Q: The target is the ribonuclease E inhibitor RraB from Bacteroidota: MSQYITKESNNENIVEQKEMNGHTFSILIDKRYKEFEEVQLDFYFYSDDPVKLEKLAENLSSKGYEMDVVEESSSENEFVLDGTSIAINLSIENLNKWTTEMCNLGLSHDCEFSGWELEI

The starting nanobody, numbered sequentially along its chain, is: QVQLQESGGGLVQAGGSLRLSCAASGHTNGILPMGWFRQAPGKEREFVGAIVLGIDLTSYADSVKDRFTISRDNAKNTVYLEMNNLKPEDTAVYYCAARQFVIPDPYRPHRYTYWGQGTQVTVSS

The two are predicted to dock like this:
Amino acid sequence: MSQYITKESNNENIVEQKEMNGHTFSILIDKRYKEFEEVQLDFYFYSDDPVKLEKLAENLSSKGYEMDVVEESSSENEFVLDGTSIAINLSIENLNKWTTEMCNLGLSHDCEFSGWELEI
Amino acid sequence: QVQLQESGGGLVQAGGSLRLSCAASGHTNGILPMGWFRQAPGKEREFVGAIVLGIDLTSYADSVKDRFTISRDNAKNTVYLEMNNLKPEDTAVYYCAARQFVIPDPYRPHRYTYWGQGTQVTVSS
């Protein structure tokens, strides 16, 4: 199979995701949530091959995550996998730790962790 | 229900400038991440830039960086796309889009829930 992401691009993504976590966390605390509240995050991965995402979904399901079916994305030859996390205690430290783990798990399956969202 | 209305499109000579507007109405809750996309004939819809309402965080596609600027007027619930040094390659229908979630991935159109009907920008050589 062709390579979709690299170790280098994953390292850059981790940096970018942590930077975005800082901004997102501030908005959530300002508007709707309390620090240290238990939340479940919706998150998503992308890849160029649905089989890569399906195997990632099996791994995440075995860890207790709720996973959707793989779908086509907005772009040709791009697929997306959405899921809902296990309970996370809402702090910037926990978000950054979880984000890093998700990025690295994605790398091992050649899938890009694209972020998480929570309703505001 | 959020409704988006673009305006400000038109015909402009290469090197010229144009400002697009996107007015949001309906139940916005005051936080509305918004993005600009464009689609030229025969091409896929592509990301132009985005702004997260409330903190003025912006990002841009490489092809328009340093030429396009996104800004907003919170009092009017309106986001602007200021386009400078326009090129024929910028010719497209421009769409604004929005979603009532904090989105860390503004580049992908399928993440956006609400879309305007588009405004044509034509750049003549």

How does it sit?

A: Every verdict on binding here, like every structure, comes from prediction rather than measurement. The binder's CDR3 loop makes most of the contacts, lying along target residues Ser114 to Ile120 and reaching the target's Tyr44 and Tyr46. CDR2 rests against a helix, and CDR1 meets the target's C-terminus.

Q: What does Ile31Tyr + Arg108Met do?

A: Binder Ile31 touches target Lys31 and Ile120; binder Arg108 lies against target Tyr46 and pairs with Glu78. Predicted affinity decreases sharply. No reliable pose emerges, so blaming the lost salt bridge is only a guess.

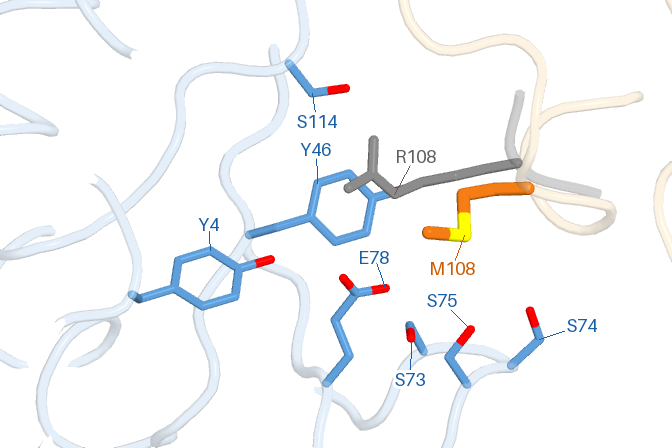
Arg108Met near target Tyr46 and Glu78, with the old side chain gray, the new one orange and target residues blue. These views use one predicted model apiece and draw its polar contacts as dashes; the text counts only contacts that most of the models share.

Q: And Ile55Asn?

A: The isoleucine rests on target His23 and Ile27. Computed binding is essentially unchanged, and the start remains the working design. Asparagine finds no lasting contact, suggesting that this packing contributes little.

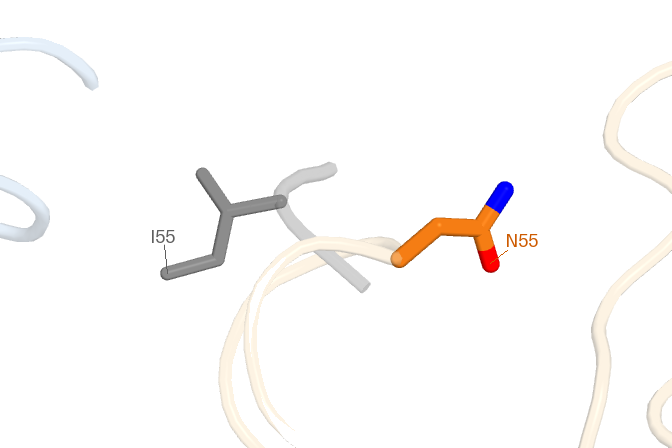
Ile55Asn, with the old binder laid onto the new pose and no target residue close enough to draw.

Q: What about Val102Leu + His110Glu?

A: The valine touches target Thr24 and Ile120; the histidine hydrogen-bonds to target Tyr46 and touches Val80. Predicted affinity increases, and both replacements enter the working design. Leucine also reaches target Ile27, while glutamate hydrogen-bonds to target Tyr46 and Ser74. Binder framework residue Glu44 gains contacts with target Ser75 and Glu76. Either replacement could be responsible.

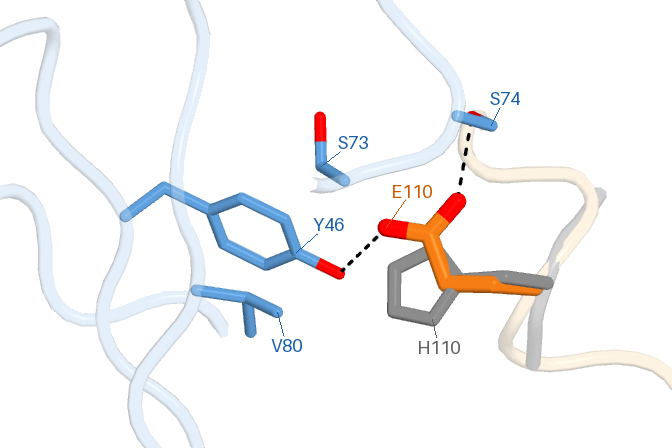
His110Glu with target Tyr46, Ser74 and Val80.

Q: How does Leu57Tyr fare?

A: The leucine now sits against target Met20 and His23. This variant is expected to be a weaker binder. Tyrosine keeps only the methionine contact, perhaps fitting the helix less well in this setting.

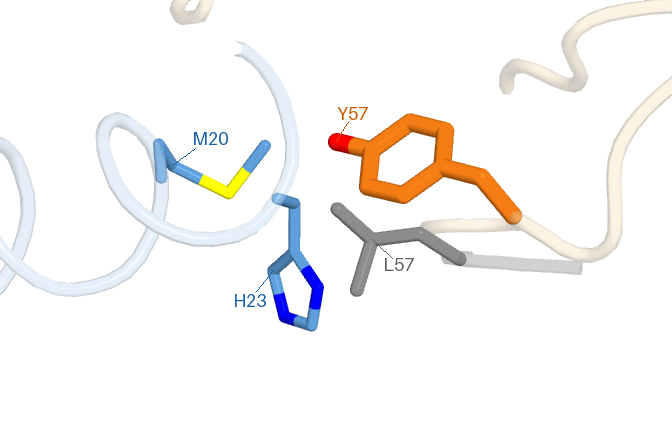
Leu57Tyr with target Met20 and His23.

Q: And Ile31Thr + Leu102Phe?

A: Both old residues touch target Ile27 and Ile120, with the isoleucine also meeting target Lys31 and the leucine Thr24. Computed binding goes down. Threonine retains only target Ile27, and phenylalanine lies on target Met20 and Thr24. Both lose the target's terminal isoleucine, a plausible cost.

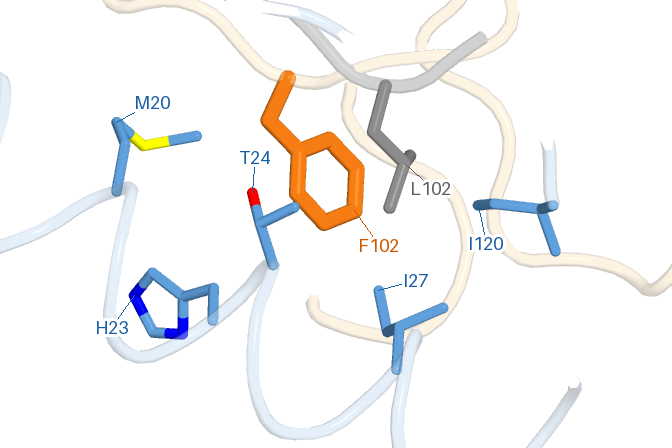
Leu102Phe with target Met20, Thr24, Ile27 and Ile120.

Q: What comes of Leu57Tyr + Pro104Ser + Pro106Leu?

A: Binder Leu57 touches target Met20 and His23, binder Pro104 touches target Met20 and Gly115, and binder Pro106 has no steady partner. Predicted affinity increases greatly, and all three join the working design.

Tyrosine keeps both helix contacts, and the new leucine covers target Met20. Serine hydrogen-bonds to the backbone of target Trp116 through both its backbone and its side chain, while binder Leu102 gains a backbone bond to target Leu118. Proline lacks an amide hydrogen, so replacing it may let the loop pair with the target's strand, though this trial cannot apportion credit.

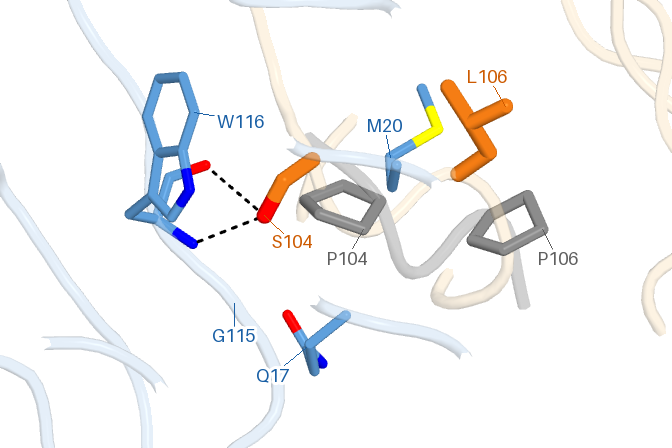
Pro104Ser + Pro106Leu with target Met20, Gly115 and Trp116.

Q: What about Leu32Trp + Arg99Leu + Pro109Phe?

A: The leucine touches target Ile120, the arginine forms a salt bridge with target Glu117, and the proline grazes target Ser74. Computed binding goes down. Tryptophan adds target Ile27 and Lys31, and phenylalanine settles on target Ser74, but the salt bridge disappears. The added packing may not repay that loss.

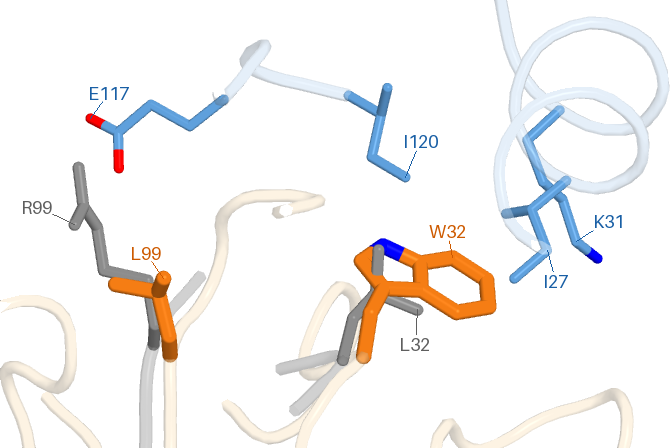
Leu32Trp + Arg99Leu with target Ile27, Lys31, Glu117 and Ile120.

Q: And Tyr57His + Phe101Tyr + Leu102Ile?

A: The tyrosine touches target Met20 and His23, and the phenylalanine spans target Glu117 to Glu119. The leucine nestles among target Thr24, Ile27, Leu28, Trp116 and Ile120. Predicted affinity holds about level, so the working design stands. Each new residue keeps the same partners, as similar shapes might allow.

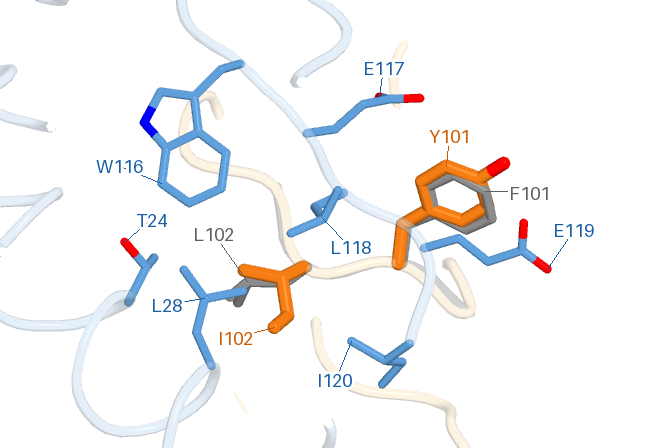
Phe101Tyr + Leu102Ile with target Thr24, Leu28 and Trp116 to Ile120.

Q: What does Asp105Asn do?

A: The aspartate touches and hydrogen-bonds to target Ser114. The result is expected to be a stronger binder and becomes the working design. Asparagine adds a bond to that serine's backbone, probably because its amide can donate a hydrogen where a carboxylate cannot.

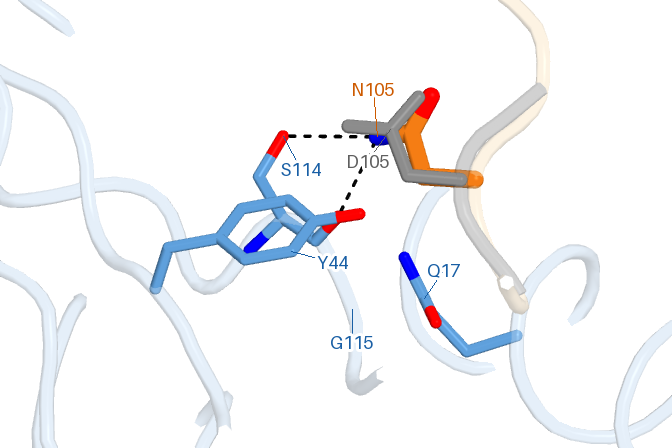
Asp105Asn with target Ser114 and Gly115.

Q: And Asn105Leu?

A: The asparagine bonds to both the side chain and backbone of target Ser114. Computed binding goes down steeply. Leucine touches target Ser114 and Gly115 without those bonds, and binder Phe101 loses its packing. The polar link may help position the loop.

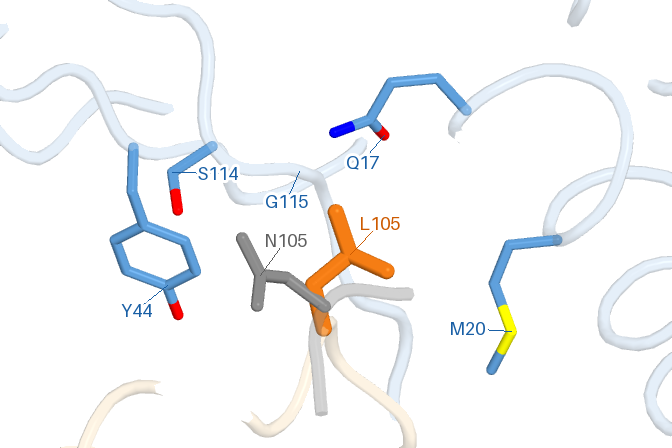
Asn105Leu with target Tyr44, Ser114 and Gly115.

Q: How does Tyr57Ala + Phe101Ser fare?

A: These rings cover target Met20 and His23, and target Glu117 to Glu119, respectively. A much weaker binder is expected. Alanine keeps only target His23; serine hydrogen-bonds to target Glu117 and Leu118 but loses Glu119. The new bonds apparently cannot make up for removing both rings.

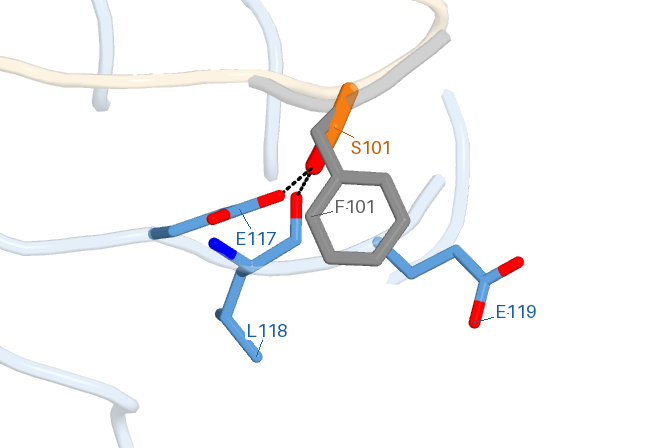
Phe101Ser with target Glu117, Leu118 and Glu119.

Q: What about Leu32Gln + Pro33Gln + Ile103Met?

A: The leucine touches target Ile120, the isoleucine target Glu117, and the proline nothing consistently. Predicted affinity decreases. Those contacts persist and methionine adds target Tyr44, although binder Leu102 loses target Trp116. The contacts offer no clear explanation.

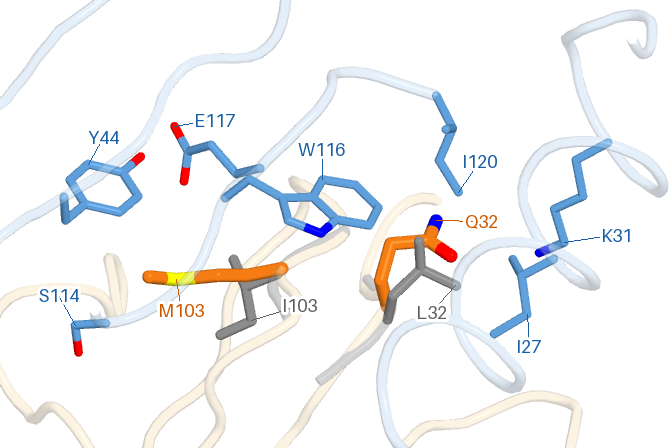
Leu32Gln + Ile103Met with target Tyr44, Glu117 and Ile120.

Q: And Tyr57Trp + Asn105Leu?

A: The tyrosine lies on target Met20 and His23, and the asparagine bonds to target Ser114. Computed binding goes far down. Tryptophan adds hydrogen bonds to target Glu19 and His23, but leucine again forfeits the serine bonds. Given its effect alone, Asn105Leu is the likely cause.

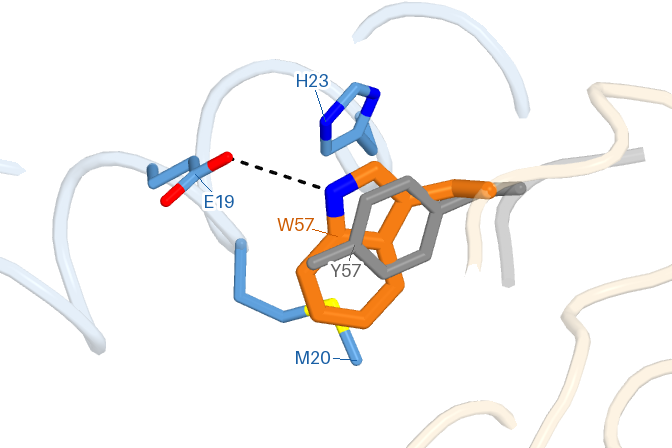
Tyr57Trp with target Glu19, Met20 and His23.

Q: What comes of Leu102Phe + Ser104Asn?

A: The leucine fills the pocket between the target's helix and C-terminal stretch and bonds to target Leu118; the serine bonds to target Trp116. There is a large decrease in predicted affinity. Phenylalanine shifts onto target Met20, Thr24 and Ile27. Asparagine keeps a bond to target Trp116, but backbone pairing vanishes at both positions, perhaps disrupted by the extra bulk.

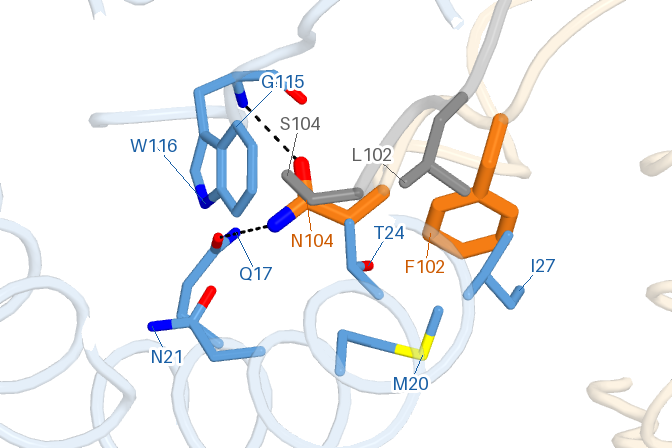
Leu102Phe + Ser104Asn with target Met20, Thr24, Ile27 and Trp116.

Q: What does Arg99Gly do?

A: The arginine pairs with target Glu117. Without it, computed binding goes down. Glycine makes no lasting contact, which suggests that the salt bridge matters, though added flexibility could also hurt.

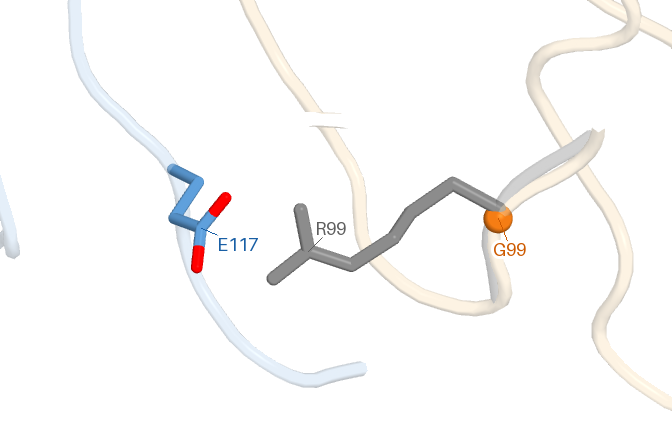
Arg99Gly with target Glu117.

Q: And Ser104Val?

A: The serine holds target Trp116 through backbone and hydroxyl. Predicted affinity decreases. Valine preserves the backbone bond and touches target Met20, Gly115 and Trp116, so the missing hydroxyl bond is the likely cost.

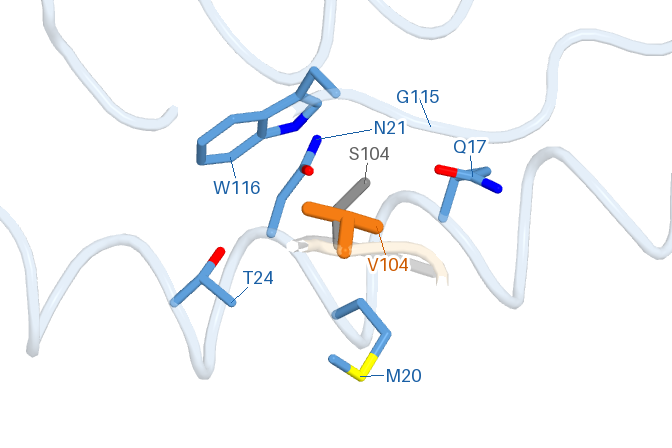
Ser104Val with target Met20, Gly115 and Trp116.

Q: Which design is best overall?

A: The one carrying Leu57Tyr + Val102Leu + Pro104Ser + Asp105Asn + Pro106Leu + His110Glu. Its interface is confidently modelled, and it is expected to be a far stronger binder than the start: QVQLQESGGGLVQAGGSLRLSCAASGHTNGILPMGWFRQAPGKEREFVGAIVLGIDYTSYADSVKDRFTISRDNAKNTVYLEMNNLKPEDTAVYYCAARQFLISNLYRPERYTYWGQGTQVTVSS

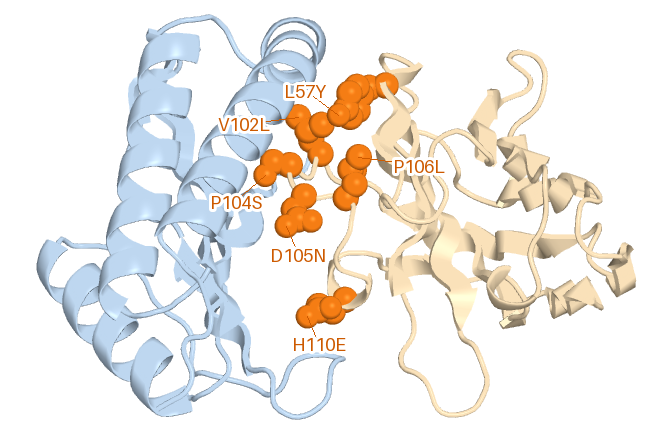
The final complex, with the target pale blue, the binder pale orange and side chains that differ from the start as orange spheres.

Q: What does this target want from a binder?

A: The predictions favor a CDR3 that pairs backbone to backbone with target Trp116 and Leu118. On the binder, that goes with leucine or isoleucine at 102, serine at 104 and asparagine at 105, supported by an aromatic ring at 101 and arginine at 99 facing target Glu117.

Binder Tyr57 and Leu106 cover target Met20, while binder Arg108, Glu110 and Arg111 gather around target Tyr46, though none has an individually established benefit.

The predictions disfavor trading the side-chain hydrogen bonds at binder 104 and 105 for hydrophobic packing, or removing binder Arg99. Phenylalanine at 102 and small residues at 57 and 101 also look best avoided, although that evidence comes only from combined replacements.